# Worked mutations on a minibinder for a gamma-glutamylcyclotransferase family protein

The target is a gamma-glutamylcyclotransferase family protein from an unclassified Microbacterium. The binder is a 77-residue minibinder made mainly of three helices.

Target sequence: MAEDATELLFVYGLLTRTDLQLDTFGRRIETTPDVLPGYRLGYAEFDMPLVAGLTGMRRHPVAHETDDPLDKLVGDVLELTLAELDAADEYAAPGYRRIRATLESGVDAWVFVPLTPPAVGD

Starting design: SSVREMLIRNIVKSIENLKRLIEKLEERGDDEKKIKQLKEVYEMFSKKRDSGELEKMSDEQLSLMAIVLQDVIYLNR

Predicted starting complex, target first:
């Protein structure tokens, strides 16, 4: 008997990739496009060329909260079991915190945002 | 602050996890170029840990560093 997939997680980075979903959750997750208002896509970048070679990315996408509710971050909603959400937490734990947000569709979902939110005037 | 202390602890833990990843990849005979590159990243972050550089970084920089280091580990498992 499979556990019910009751948790919604909005993703915009690595967990949008099917191969990483298989690695993290053991299955491919059907996704639904959605939008997180009040955020912009930002990037983690530390001018580390060695990192780019190992990740295939010069910049690592992160969610940046803004003061403008018209800012929008495009992503996907994953429907997860509690155990699968725990696995996503394990990936994200070193640098993210999980928050609750209402998406543009009206859906409430979990979102990973940087542990340290942007300072004033971001 | 407690968030700052947690971030530094998380980064130190991730550096240890990177060392464990490198050891695992060596045991299974993974790509030598990848292992060499991971060792270079490990040395770079170990130097930051040991030099007091983490104590000089902003909380935002620490959070982003924690994210990037975790992505290196996660994508090269």
């Amino acid at each position: 008997m499979a556990e019910d997939a009751t948790e919604l997680l909005f993703v915009y980075g690595l967990l949008t990739r099917t191969d990483l979903q298989l690695d993290t959750f053991g299955r491919r997750i059907e996704t639904t496009p959605d939008v997180l208002p009040g955020y912009r896509l930002g990037y983690a970048e530390f001018d580390m060329p060695l990192v780019a070679g190992l990740t295939g990315m010069r910049r690592h996408p992160v969610a940046h909260e803004t003061d403008d509710p018209l800012d929008k971050l495009v992503g996907d909603v994953l429907e997860l079991t509690l155990a699968e959400l725990d696995a996503a937490d394990e990936y994200a734990a070193p640098g993210y915190r999980r928050i609750r947000a209402t998406l543009e569709s009206g859906v409430d979902a979990w979102v990973f945002v940087p542990l340290t939110p942007p300072a004033v005037g971001d | 602050s407690s968030v700052r202390e947690m971030l530094i602890r998380n980064i130190v833990k991730s550096i240890e996890n990177l060392k464990r990843l490198i050891e695992k990849l060596e045991e299974r005979g993974d790509d030598e170029k990848k292992i060499k590159q991971l060792k270079e990243v490990y040395e770079m972050f170990s130097k930051k840990r040991d030099s007091g550089e983490l104590e000089k970084m902003s909380d935002e920089q620490l959070s982003l560093m924690a994210i990037v280091l975790q992505d290196v580990i996660y994508l090269n498992r």

Everything here is computed: the complexes are predicted structures, and each mutant is judged from its predicted interface, not from an experiment.

## The site

In the starting model, helix 2 of the binder lies over the target's L50, L54 and M48. Helix 3 runs across a mixed surface: greasy residues such as A44, F46, V51 and L20, the polar H60 and T24, and exposed backbone at Y91 and G95. Helix 1 meets the target's P94 and L115. Each mutant below changes the current lead, which at first is the starting design.

## Q37→W + Y74→H

On helix 2, Q37 packs on the target's L54. On helix 3, Y74 packs on L20 and Y91 and hydrogen-bonds to T24. What happens with a large aromatic at 37 and a smaller, more polar ring at 74?

Result: the mutant is far less likely to bind, by the model, and the starting design remains the lead. W37 gains contacts with L50 and G53, but H74 keeps only Y91. The lost L20 and T24 contacts may outweigh the gain, though the pair cannot be separated.

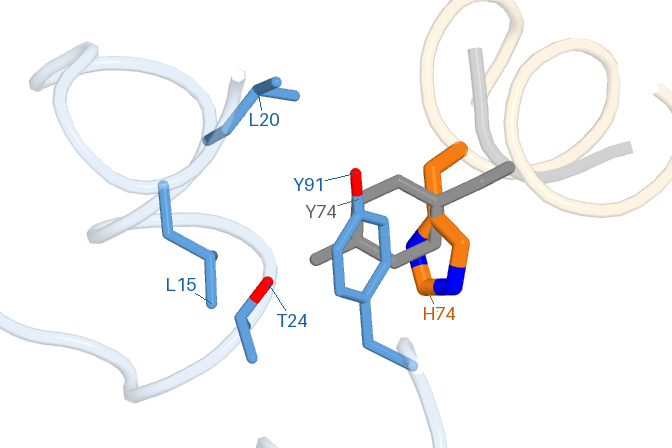
Y74→H with target residues L15, L20, T24 and Y91; the old side chain is gray, the new one orange and the target blue. The close-ups each come from a single predicted structure, whose polar contacts are dashed; the text counts only contacts that most of the models share.

## V68→F + Y74→F

V68, on helix 3, packs on the target's A44 and H60. Y74 has the contacts described above. Can a bigger ring at 68 pay for removing the hydroxyl at 74?

Result: the double mutation is predicted to be harmful, and the lead is unchanged. F68 spreads over F46, V51, R58, R59 and H60, while F74 still packs on L20 and Y91 but loses T24. Phenylalanine has no hydroxyl to bond with, which probably contributes.

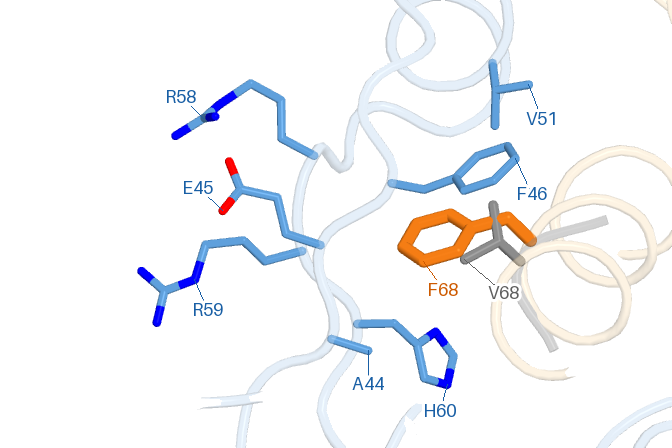
V68→F beside target residues A44, E45, F46, V51, R58, R59 and H60.

## M6→F + V68→L

M6, on helix 1, only grazes the target's L115, and V68 packs on A44 and H60. What do an aromatic at 6 and a slightly longer aliphatic at 68 do?

Result: predicted affinity increases, and this mutant becomes the current lead. F6 now packs on L115, and L68 packs on F46 and V51. Both changes put more greasy surface against greasy neighbors, a likely reason for the gain, but the two are never tested apart.

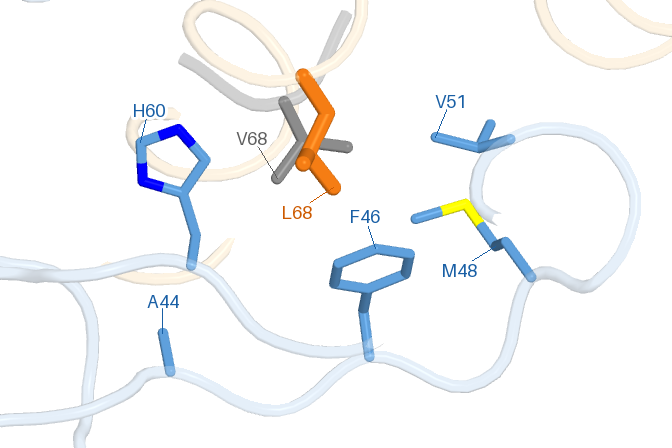
V68→L beside target residues A44, F46, M48, V51 and H60.

## Q70→L + Y74→I

In the lead, the side chain of Q70 hydrogen-bonds to the target's backbone at E90 and Y91 and packs on Y91 and P94. Y74 packs on L20 and Y91. Could two aliphatic residues hold this region?

Result: the mutant is expected to hurt binding badly, so the lead stands. The model finds no placement reliable enough to read contacts from. Leucine cannot replace glutamine's side-chain hydrogen bonds, which may be part of the problem.

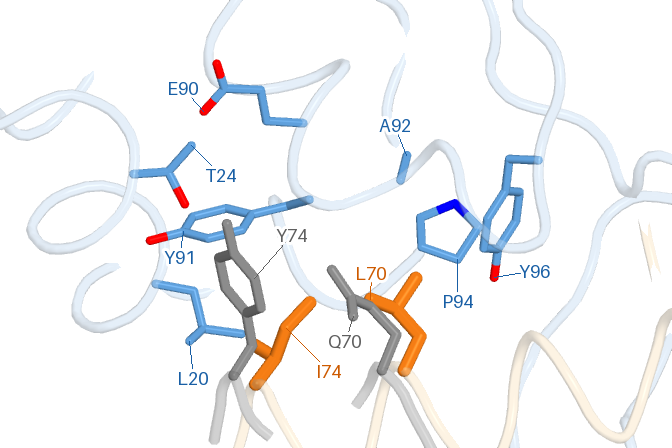
Q70→L and Y74→I with target residues L20, T24, E90, Y91, A92, P94 and Y96.

## L68→M + Q70→I

L68 packs on the target's F46 and V51, and Q70 makes the backbone hydrogen bonds just described. Does a flexible methionine combine well with a branched aliphatic at 70?

Result: predicted affinity decreases sharply, and the lead is kept. M68 actually touches more, adding M48 and H60, and I70 packs on Y91, P94 and Y96. What disappears is the hydrogen bonding at 70, so lost polarity there is a plausible cause.

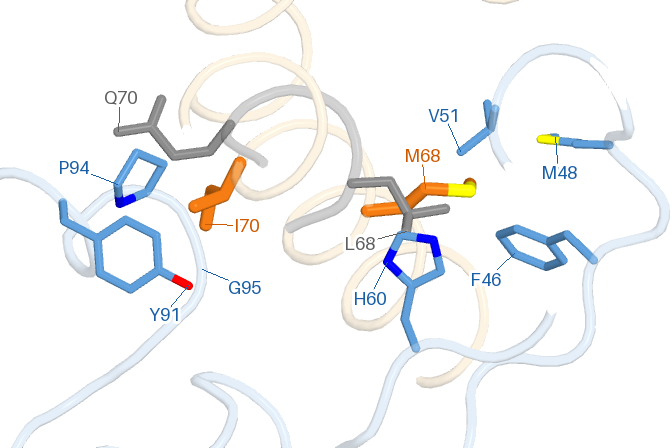
Q70→I and L68→M with target residues F46, M48, V51, H60, Y91, P94 and G95.

## L38→V + L68→F

L38, on helix 2, packs on the target's L54, and L68 packs on F46 and V51. What if one side chain shrinks while the other becomes aromatic?

Result: this pair is predicted to diminish binding strongly, leaving the lead in place. V38 still reaches L54, and F68 adds R59 and H60 to its contacts. Elsewhere, E40 loses L50 and E60 loses T116. Extra contact at 68 does not rescue the mutant, and the contacts do not show which mutation costs more.

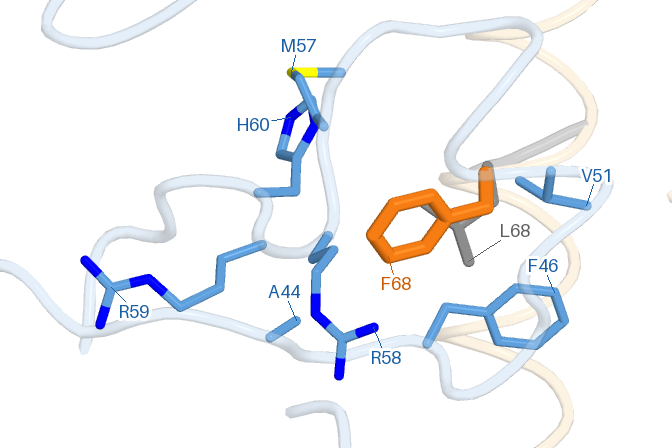
L68→F beside target residues A44, F46, V51, M57, R58, R59 and H60.

## L7→M + N76→V

L7, on helix 1, lightly touches the target's P94, G95, L115 and T116. N76, near the end of helix 3, hydrogen-bonds through its side chain to the backbone of L54. Can both positions take a hydrophobic swap?

Result: the mutant is far less likely to bind, by the model, and does not replace the lead. M7 keeps only a faint touch on T116, and V76 has no lasting contact. Valine's nonpolar side chain cannot make the bond to L54, a probable part of the loss.

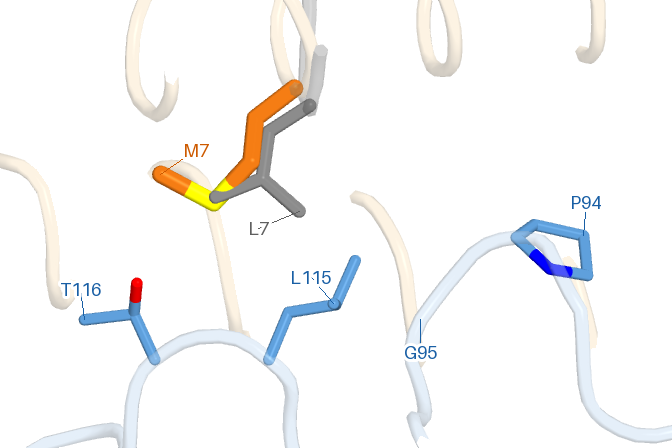
L7→M beside target residues P94, G95, L115 and T116.

## L38→W + L75→A

L38 packs on the target's L54, and L75, on helix 3, packs on T55. Does adding bulk on helix 2 offset removing it on helix 3?

Result: the combination is expected to hurt considerably, and the lead holds. W38 gains T55, but A75 merely brushes R17, L20 and M57. Alanine is probably too small to fill the space leucine occupied.

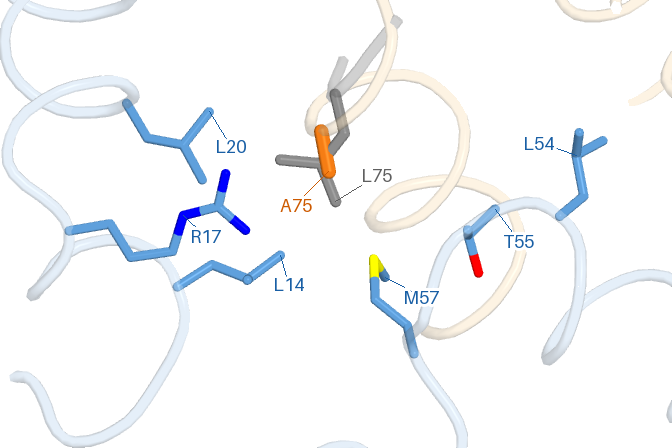
L75→A beside target residues L14, R17, L20, L54, T55 and M57.

## Q70→R + N76→F

Q70 bonds to the backbone of the target's E90 and Y91, and N76 to that of L54. Would a long, charged side chain and an aromatic do as well?

Result: the pair is predicted to be very harmful, with no change of lead. R70 keeps the bond to Y91's backbone and its packing on Y91 and P94, but loses E90. F76 packs on L54 without the hydrogen bond, as expected of a nonpolar ring. Either loss could matter.

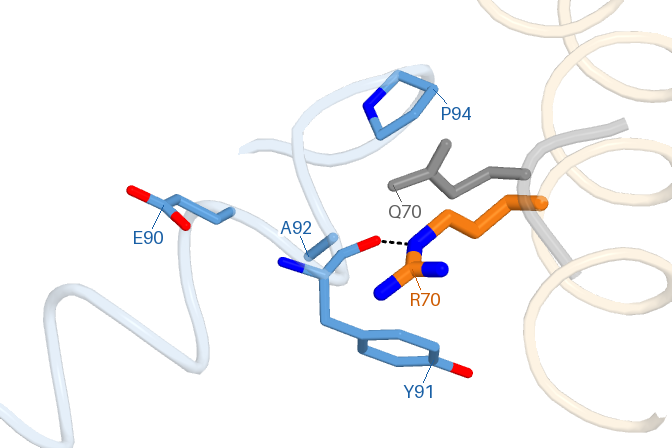
Q70→R beside target residues E90, Y91, A92 and P94.

## S63→A + Y74→E

S63, on helix 3, packs on the target's T116 and hydrogen-bonds to its backbone. Y74 packs on L20 and Y91. What happens if the first loses its hydroxyl and the second gains a negative charge?

Result: the model expects weaker binding, a plain loss rather than a drastic one, and the lead survives. A63 still packs on T116 but cannot make the bond, and E74 drops L20. A charged group is a poor partner for leucine, so both mutations may contribute.

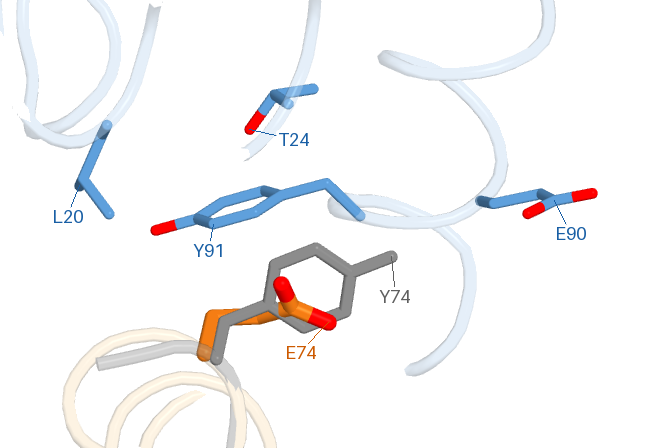
Y74→E beside target residues L20, T24, E90 and Y91.

## L68→F + L75→A

L68 packs on the target's F46 and V51, and L75 on T55. Can an aromatic at 68 cover for a small residue at 75?

Result: predicted affinity decreases by a large margin, so the lead remains. F68 adds H60, while A75 only skims L14, L20, L54 and T55. The missing bulk at 75 is again a reasonable suspect, though F68 changes at the same time.

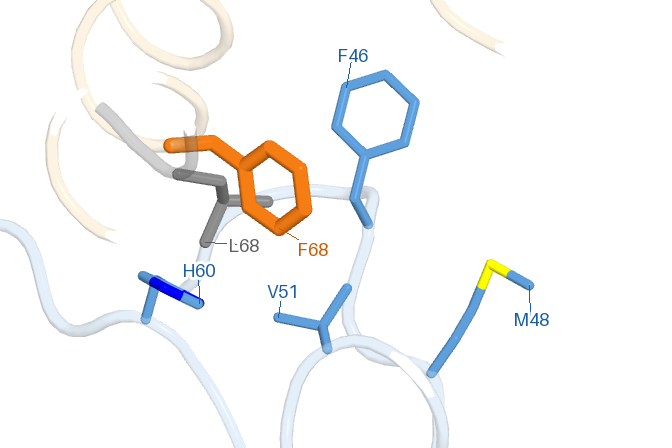
L68→F beside target residues F46, M48, V51 and H60.

## Q37→L + Q70→K

Q37 packs on the target's L54, and Q70 bonds to the backbone of E90 and Y91. Does a greasy residue at 37 suit its leucine neighbor, and can lysine stand in at 70?

Result: the mutant is predicted to be severely harmful, and the lead is retained. No trustworthy pose emerges, so there are no new contacts to explain the outcome or divide the blame.

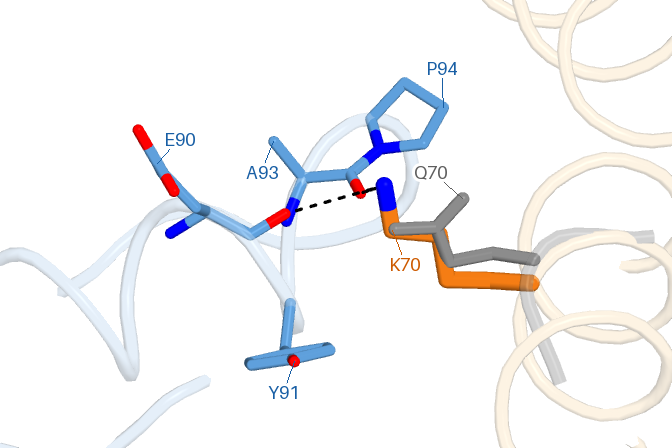
Q70→K beside target residues E90, Y91, A93 and P94.

## V72→Y + N76→E

V72, on helix 3, packs on the target's V51 and L54, and N76 bonds to the backbone of L54. Is there room for a large aromatic at 72 and a charge at 76?

Result: binding is far less likely, by the model, and the lead carries on. The pose is again unreliable. Tyrosine is much larger than valine, so crowding is possible, but no contacts are available to confirm it.

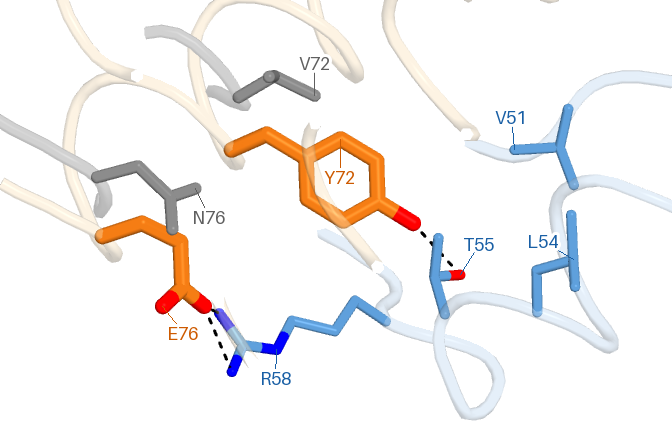
V72→Y and N76→E with target residues V51, L54, T55 and R58.

## Q37→E + M65→N

Q37 packs on the target's L54, while M65, on helix 3, has no lasting target contact in the lead. What do a negative charge at 37 and a polar residue at 65 do?

Result: the double mutation is predicted to boost binding, and it becomes the current lead. E37 packs on L50 as well as L54, N65 just touches M48, and L75 picks up R17. These modest changes do not fully explain the gain, nor do they show which mutation supplies it.

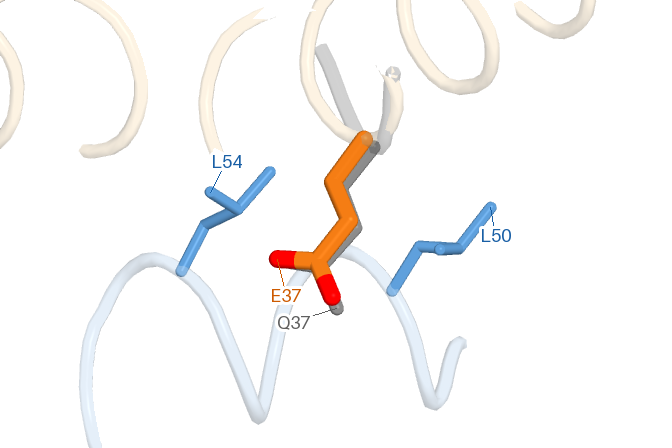
Q37→E beside target residues L50 and L54.

## M44→W + Y74→I

M44, on helix 2, packs on the target's M48, and Y74 packs on L20 and Y91. Can tryptophan and isoleucine keep those contacts?

Result: they keep them all, yet the mutant is expected to hurt binding greatly, and the lead stays. L75 loses R17 and L64 loses P118, but the contacts do not clearly account for so large a drop.

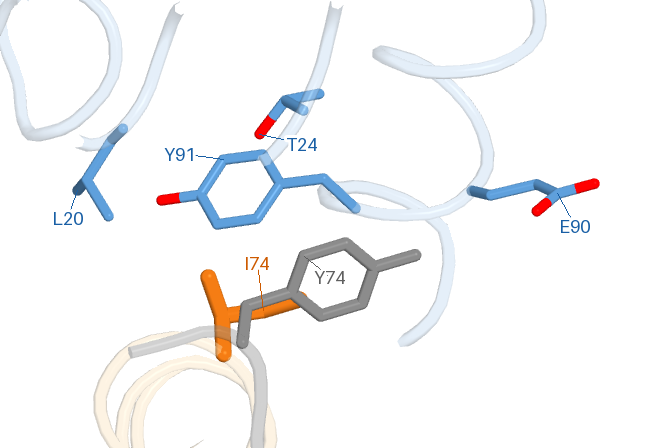
Y74→I beside target residues L20, T24, E90 and Y91.

## L7→P + Y74→A

L7 lightly touches the target's P94, G95, L115 and T116, and Y74 packs on L20 and Y91. What follows from a proline in helix 1 and a minimal side chain at 74?

Result: the pair is predicted to be strongly harmful, and the lead is not replaced. P7 packs on L115, but A74 keeps only Y91. Alanine is probably too small to reach L20, and proline generally fits poorly within a helix.

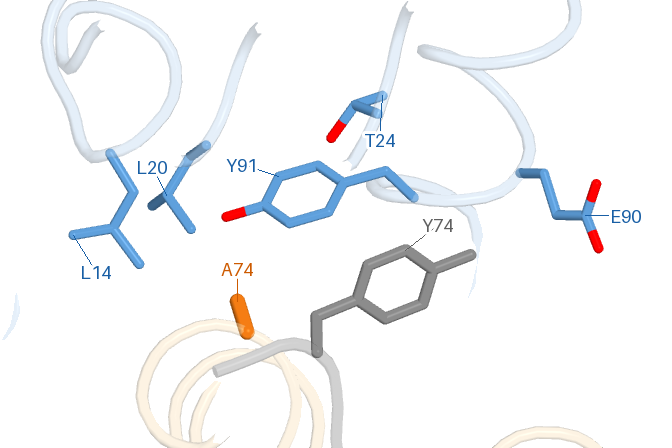
Y74→A beside target residues L14, L20, T24, E90 and Y91.

## V41→I + E60→N

V41, on helix 2, lightly touches the target's L50 and L54. E60, on helix 3, packs on T116 and P118. Does a larger aliphatic at 41 make up for a shorter, uncharged side chain at 60?

Result: predicted affinity decreases markedly, and the lead is unchanged. I41 packs more firmly on both leucines, but N60 loses T116, perhaps because it is shorter, and L75 loses R17.

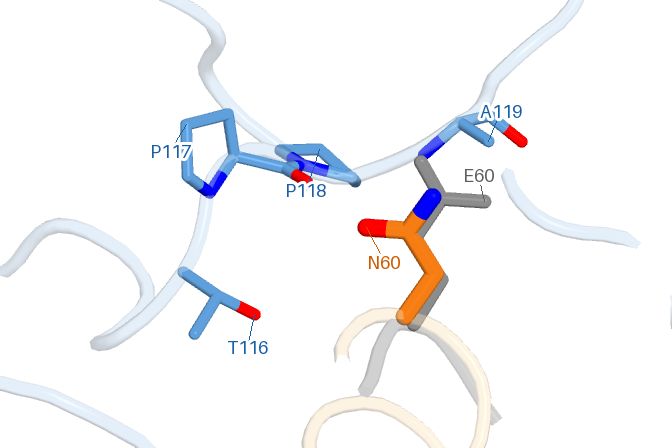
E60→N beside target residues T116, P117, P118 and A119.

## The overall best

The best design carries M6→F, V68→L, Q37→E and M65→N. By the model, it is far more likely to bind than the starting design.

Final design: SSVREFLIRNIVKSIENLKRLIEKLEERGDDEKKIKELKEVYEMFSKKRDSGELEKMSDEQLSLNAILLQDVIYLNR

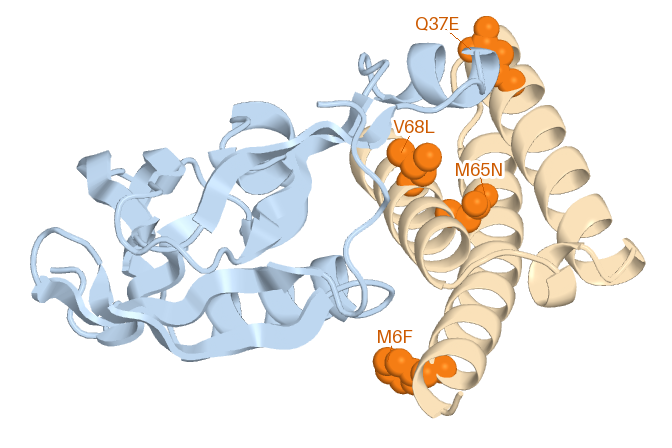
The whole final complex, with the target pale blue, the binder pale orange and the side chains that differ from the start as orange spheres.

## What this target wants from a binder

The predictions favor a helix 3 that mixes greasy and polar side chains in set places. At 68, leucine against the target's F46 and V51 is in the best design; phenylalanine and methionine touch more but never come out ahead, always with a partner mutation. At 75, leucine looks worth keeping, since both mutants with alanine fare far worse.

Position 70 favors glutamine, whose side chain bonds to the backbone of E90 and Y91. Leucine, isoleucine, arginine and lysine all appear in losing pairs. Position 76 favors asparagine, bonded to the backbone of L54, over valine, phenylalanine or glutamate. At 74, tyrosine against L20 and Y91 outlasts histidine, phenylalanine, isoleucine, glutamate and alanine, though no replacement is tested alone.

On helix 1, phenylalanine at 6 suits L115, with its credit shared with L68. On helix 2, glutamate at 37 is favored alongside N65, while tryptophan and leucine at 37 occur only in losing pairs. The main things to avoid are trading side-chain hydrogen bonds for grease, shrinking residues that fill space, and assuming that more contact means stronger predicted binding.